How do you hold on to a surface that mixes acidic side chains, exposed backbone and hydrophobic patches? Charges and backbone groups need partners in return for the water they give up, while the greasy parts need a close fit. That was the problem posed by this site on a DUF177 domain-containing protein from Bdellovibrionota.

Here is the target: MLKAQTHITAFPAGQTKIFEMDESVDWLGSLLSELNEEVSKDELAELETDMFLTMDGEVSRKKTGKLEDHIKVSAKLSTVFATRCIKSGKAMVDNLELDIKFVVIDHELISRYGYEEQTSLFVDEDEYELYSSKDNQFDLKEIIHEFIWLNKDPYPTLESED

We began with this helical minibinder of 81 residues: SNDEIEYLEFEIAFTERKIRKVERFIAEVEREIERVEDAIESEEDADELEKLEAKLKQLEAKLEYLEGRLASLKASLAALQ

Computed backbone of the complex, before any changes:
């Protein structure tokens, strides 16, 4: 289980850890609650759909190469949540499936290697979103929140209204 | 103290990186809007035009949303400085 505030030293270097997490983990549950916040509890119950948020993937840590001590995360995020149709105002169900790939490097490497203007890096032939750590820590909840909110439909509509 | 200054400098840099990510997404949406507008100009099928115009409205709404997030992040950055 990955914590909202993640310490890179919790991961053995040279190993890959597999994780499977859902909304029963408090910080993922908080993200799902935030997604559902436009809908009342009564409306949520009336939708008769089980709302969920899952994140399954792997974390690896390496202490070698040009990125020095770094974390790579590769995961799939899937969520079904409640929101409002922008045309009718009715409560509705929406969903989102994301491929999440990011790398975390020490914040000092940003200026040292001139990464100030880059938002991503190629690592092992794949593109990873670039984030930084300080004091061997990074805010995993904030990273996942950013992935969700940049990719979700902010103004969804019911298909029957198209 | 030095710890407070160092933490503030980290918070500023972190917020600046979030701003850059939102700016990248805005640029991506702007490019997609341009592609859809070009497709609308060359499309003669009424059903396809209706789909393209609906997509354009969705993209314009997403652009407005991202610009709101950008403004909020810039306000947060100003408050840190």
């Amino acid at each position: 289980m990955l914590k909202a505030q993640t310490h890179i030293t919790a991961f053995p270097a040279g190993q890959t850890k597999i994780f499977e997490m859902d909304e029963s983990v408090d910080w993922l549950g908080s993200l799902l609650s935030e997604l559902n916040e436009e809908v009342s509890k009564d409306e949520l119950a009336e939708l008769e759909t089980d709302m969920f948020l899952t994140m399954d993937g792997e974390v690896s840590r390496k202490k070698t190469g040009k990125l020095e001590d770094h974390i790579k995360v590769s995961a799939k995020l899937s969520t079904v949540f409640a929101t409002r149709c922008i045309k009718s105002g009715k409560a509705m169900v929406d969903n989102l499936e994301l491929d999440i790939k990011f790398v975390v490097i020490d914040h000092e490497l940003i200026s040292r290697y001139g990464y100030e203007e880059q938002t991503s890096l190629f690592v092992d032939e794949d593109e990873y979103e670039l984030y930084s750590s300080k004091d061997n820590q990074f805010d995993l909840k904030e990273i996942i929140h950013e992935f969700i909110w940049l990719n979700k439909d902010p103004y969804p509509t019911l298909e029957s209204e198209d | 103290s030095n710890d407070e200054i160092e933490y503030l400098e980290f918070e500023i840099a972190f917020t600046e990186r979030k701003i850059r990510k939102v700016e990248r997404f805005i640029a991506e949406v702007e490019r997609e809007i341009e592609r859809v507008e070009d497709a609308i100009e060359s499309e003669e099928d009424a059903d396809e035009l209706e789909k393209l115009e609906a997509k354009l409205k969705q993209l314009e709404a997403k652009l407005e949303y991202l610009e709101g997030r950008l403004a909020s992040l810039k306000a947060s950055l100003a408050a840190l400085q």

Every structure and binding effect I describe was computed, and none was measured.

## Design 1: F10L

Let's start on the binder's first helix, where F10 lay against the target's H107 and K134. Changing it to leucine gave a predicted loss, and the binder could no longer be placed with confidence. Perhaps this patch needed a broad, flat ring. We kept the starting design.

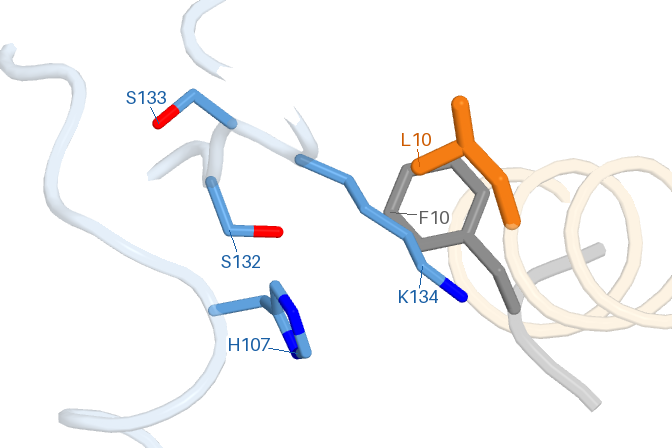
F10L beside target H107, S132, S133 and K134, with the old side chain gray, the new one orange and the target's residues blue. In every panel, a dashed line is a polar contact in that particular model; the text goes by what most predictions agree on, which may be fewer bonds.

## Design 2: A61Y

On the second helix, A61Y enlarged an alanine that touched the target's Y155. The modelled interface improved. Tyrosine reached target I86 as well as Y155, probably covering more hydrophobic surface. Elsewhere, binder F25 met target N151 and binder Q58 hydrogen-bonded to target D153, although binder R17 lost its bonds to the target backbone at Y115 and L130. This became the best design so far.

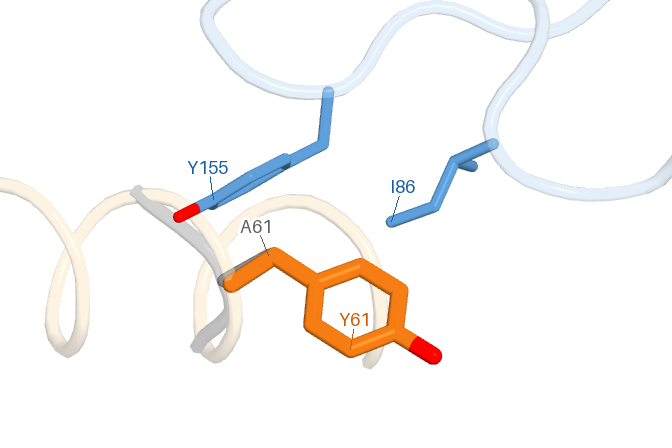
A61Y with target I86 and Y155.

## Design 3: Y61M

Did the contact with target I86 and Y155 require a ring? With Y61M, the predicted effect was neutral. Methionine touched the same residues, suggesting that hydrophobic reach mattered more than aromaticity. Tyrosine stayed.

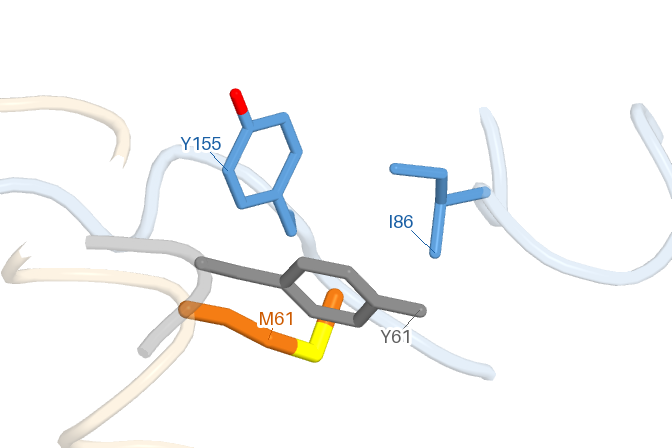
Y61M beside target I86 and Y155.

## Design 4: Y65F

A turn along the helix, Y65 rested on the target's P154 and Y155, and Y65F removed only its hydroxyl. The predicted loss was large, leaving no reliable binding arrangement. The hydroxyl may have had a polar role, though those packing contacts did not explain the result.

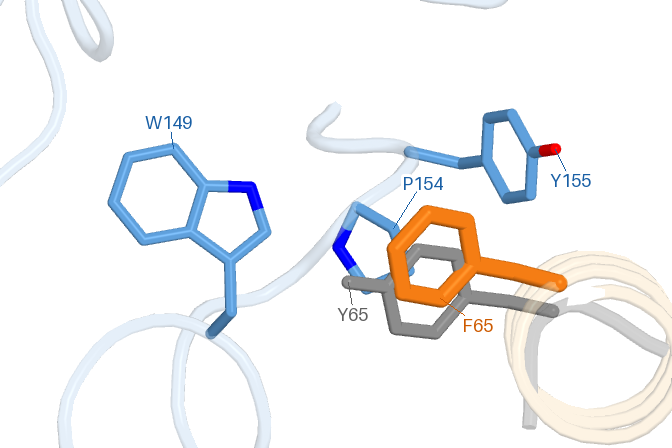
Y65F near target W149, P154 and Y155.

## Design 5: R17M

Back on the first helix, R17 bonded to the backbone of target Q118 and leaned on target L130. R17M left the modelled interface about as good as before. Methionine only grazed target L130, Y131 and S132, and binder Y65 lost touch with target Y155. Apparently the charge was dispensable here, but the mutation was not carried forward.

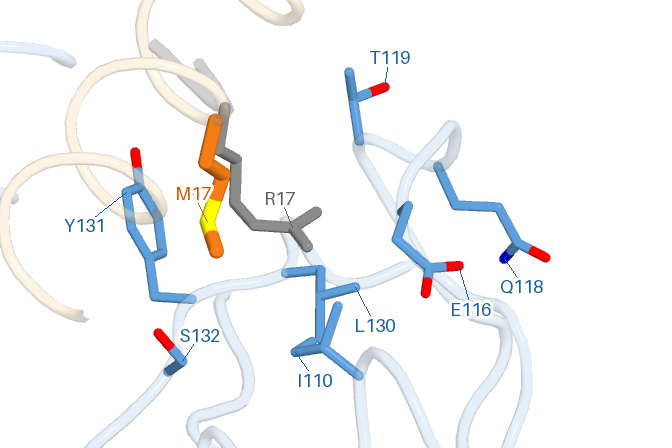
R17M among target I110, E116, Q118, T119, L130, Y131 and S132.

## Design 6: F10Y

F10Y added a hydroxyl to the ring facing target H107 and K134. The predicted effect was positive. Tyrosine kept those contacts, added target S132 and S133, and hydrogen-bonded to the S132 backbone, which plausibly fixed the ring in place. Binder Y7 also met target K134, R17 regained its bond to target Y115, and binder R20 formed a salt bridge with target E117. The best design so far now carried A61Y and F10Y.

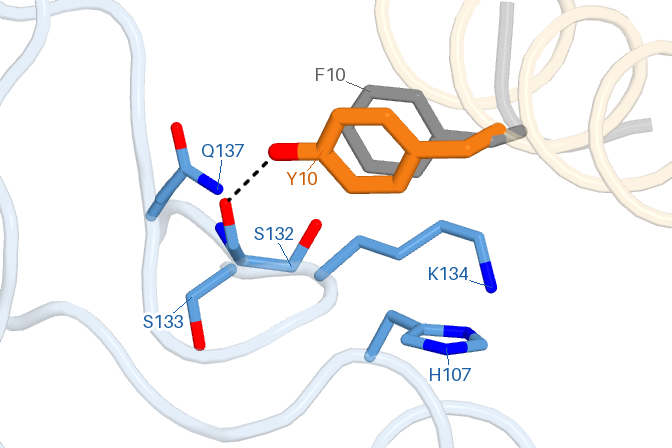
F10Y with target H107, S132, S133, K134 and Q137.

## Design 7: K62M

On the second helix, K62 donated a hydrogen bond to the backbone of target L150. With methionine there, the modelled interface deteriorated sharply, and no trustworthy complex emerged. Methionine is nearly as long as lysine but has no amino group, so the missing bond was a likely cause.

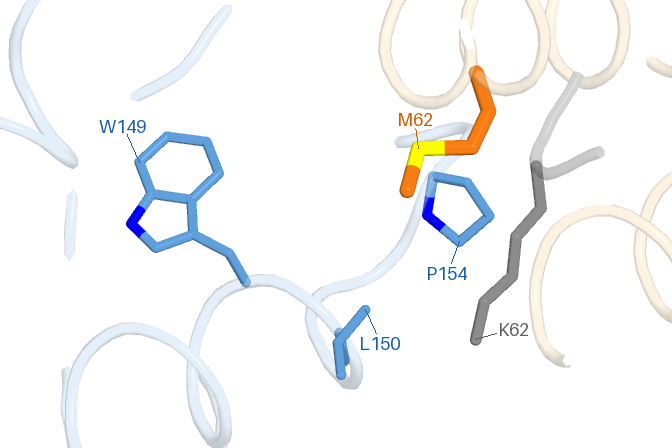
K62M near target W149, L150 and P154.

## Design 8: R17Y

R17Y put a ring where arginine touched target L130 and bonded to the target backbone at Y115 and Q118. A large predicted loss followed, with the binder's position uncertain. Remember that methionine had been tolerated: the trouble was probably the ring's rigid bulk more than the lost charge.

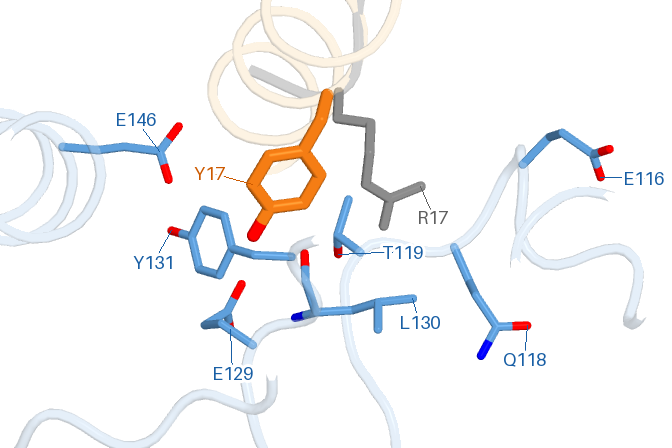
R17Y laid onto the earlier design's pose, with target E116, Q118, T119, E129, L130, Y131 and E146.

## Design 9: L66W

L66, on the second helix, only brushed the target's L150. What would tryptophan do? Its predicted effect was strongly negative, and the binder found no convincing placement. The big ring may have crowded the interface or disturbed the binder's own helices.

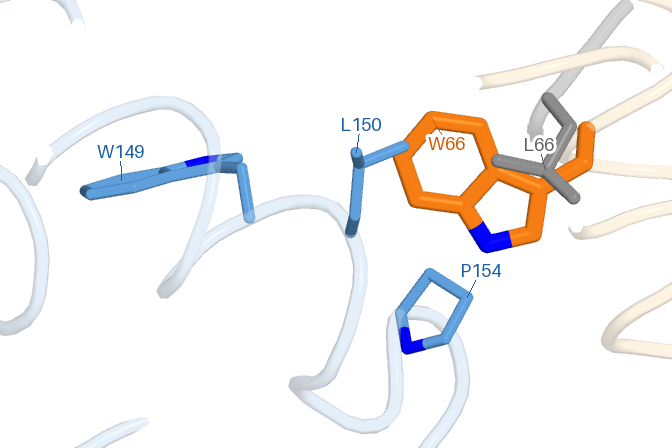
L66W beside target W149, L150 and P154.

## Design 10: Y10V

Y10V put a short, branched side chain where tyrosine spanned target H107 and S132 through K134. The modelled interface deteriorated severely, with no dependable geometry left to inspect. Valine presumably fell short of the patch, and its side chain offered no hydrogen bond.

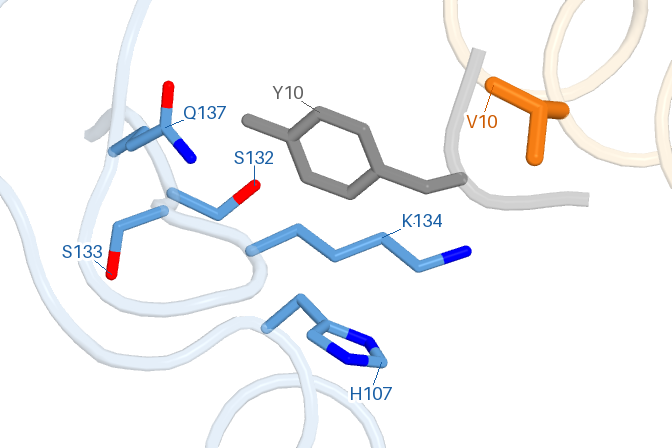
Y10V near target H107, S132, S133, K134 and Q137.

## Design 11: Y65A

Y65A removed the whole ring that lay on target P154. This was a predicted loss. Alanine still touched P154, probably over less surface, and binder Y10 lost its packing against target S132. Curiously, phenylalanine had cost more, though in an earlier background; the contacts did not say why.

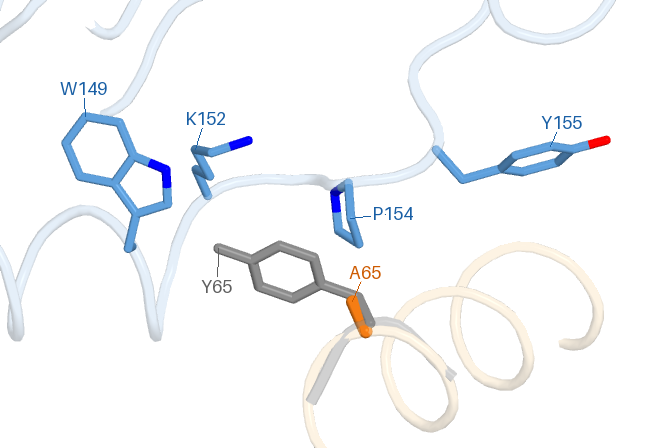
Y65A with target W149, K152, P154 and Y155.

## Design 12: Y10D

Could aspartate stand in for Y10, with its backbone bond to target S132 and its packing around target H107 and K134? The predicted loss was large, and the complex was too uncertain to read. Any attraction to K134 apparently could not make up for the ring and its hydroxyl.

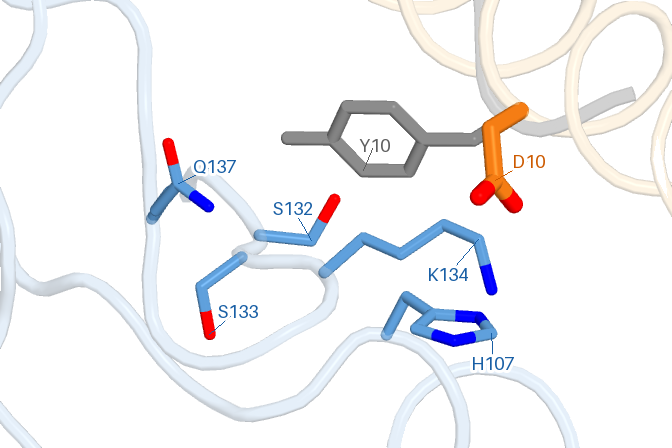
Y10D laid onto the earlier design's pose, with target H107, S132, S133, K134 and Q137.

## Design 13: Q58A

On the second helix, Q58A removed the amide that hydrogen-bonded to target D153. The predicted effect was negative. Alanine made no lasting contact with the target, and binder Y10 again lost its packing on target S132. The bond to D153 seemed useful in this background.

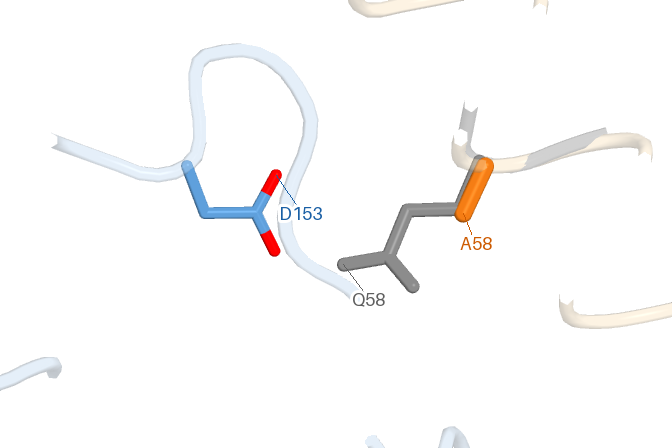
Q58A beside target D153.

## Design 14: F25L

F25, on the first helix, covered the target's L150 and N151. When it became leucine, the modelled interface deteriorated. Leucine held only L150, and although binder V22 joined it there, Q58 lost its bond to target D153. The smaller side chain may have supported this edge of the site less well. The best design so far still carried just A61Y and F10Y.

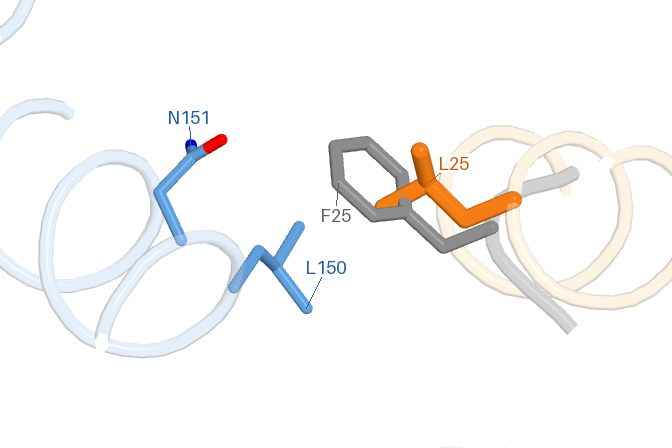
F25L with target L150 and N151.

## Design 15: R24N

R24N shortened a first-helix side chain that hydrogen-bonded to target T119 and formed a salt bridge with target E129. We saw a large predicted loss, and no credible docked arrangement. Asparagine probably lacked both the reach and the charge for these partners, so arginine stayed.

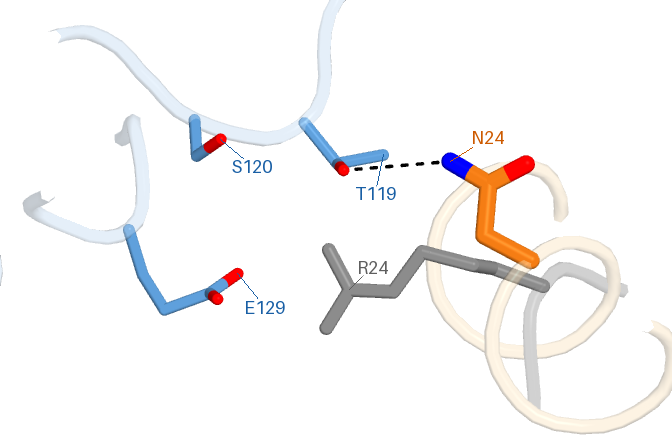
R24N near target T119, S120 and E129.

## Design 16: K21R

K21R exchanged one positive side chain for another in the middle of the first helix. Lysine lay against the target's T119, Y131 and E146, paired with its E129 and bonded to its L130 backbone. The predicted gain was large.

Arginine formed salt bridges with both target E129 and E146, hydrogen-bonded to Y131 and to the backbone of T119 and L130, and reached target L150. Its broad guanidinium group could likely serve more partners at once than lysine's amino group. Meanwhile, binder R17 met target T119 and binder K62 bonded to the backbone of target K152, while Y7 left target K134 and R20 lost its salt bridge to target E117. We kept this mutation.

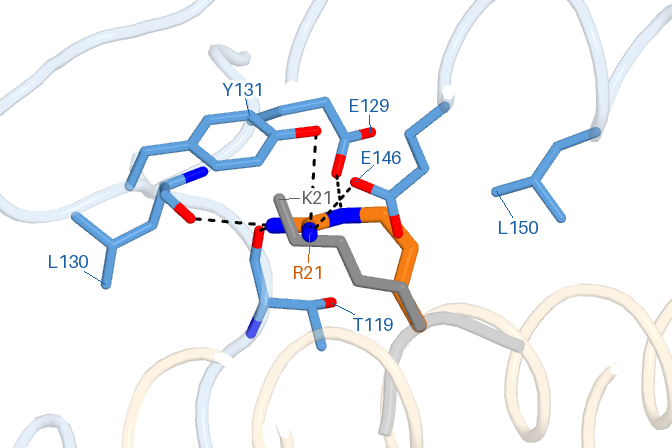
K21R among target T119, E129, L130, Y131, E146 and L150.

## What this target wants

The best design overall combined F10Y, K21R and A61Y, a large predicted gain over the start, with a confidently modelled interface.

Here is its sequence: SNDEIEYLEYEIAFTERKIRRVERFIAEVEREIERVEDAIESEEDADELEKLEAKLKQLEYKLEYLEGRLASLKASLAALQ

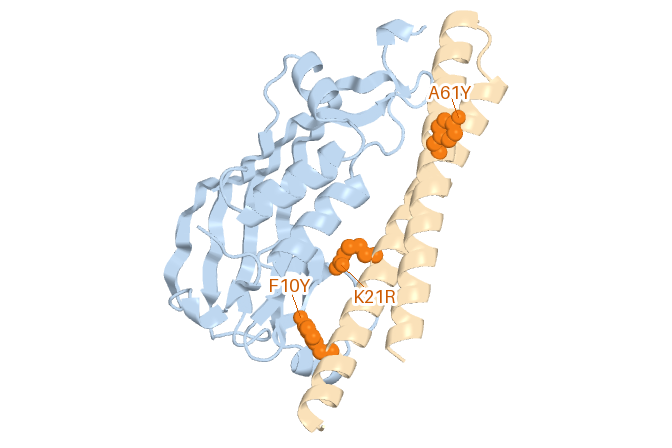
The whole final complex, with the target pale blue, the binder pale orange and the side chains that differ from the start as orange spheres.

So what should you take away? On the binder's first helix, the predictions favor long, positive hydrogen-bond donors: arginine at 21 between target E129 and E146, and arginine at 24 facing target T119 and E129. They favor tyrosine at 10, where it both packed and bonded to backbone, and phenylalanine at 25 against target L150. Position 17 accepted flexible arginine or methionine.

On the second helix, they favor a sizeable hydrophobic residue at 61 against target I86 and Y155, and lysine at 62 for the target backbone at L150 and K152. Tyrosine is preferred at 65: in the final model it lay on target P154 and bonded to the backbone of target W149, which may explain the value of its hydroxyl. Glutamine is favored over alanine at 58, although its bond was absent from that model.

Finally, the predictions argue against smaller, nonaromatic residues at 10, 25 and 65, bulky rings at 17 and 66, and removing the charged tips at 24 and 62.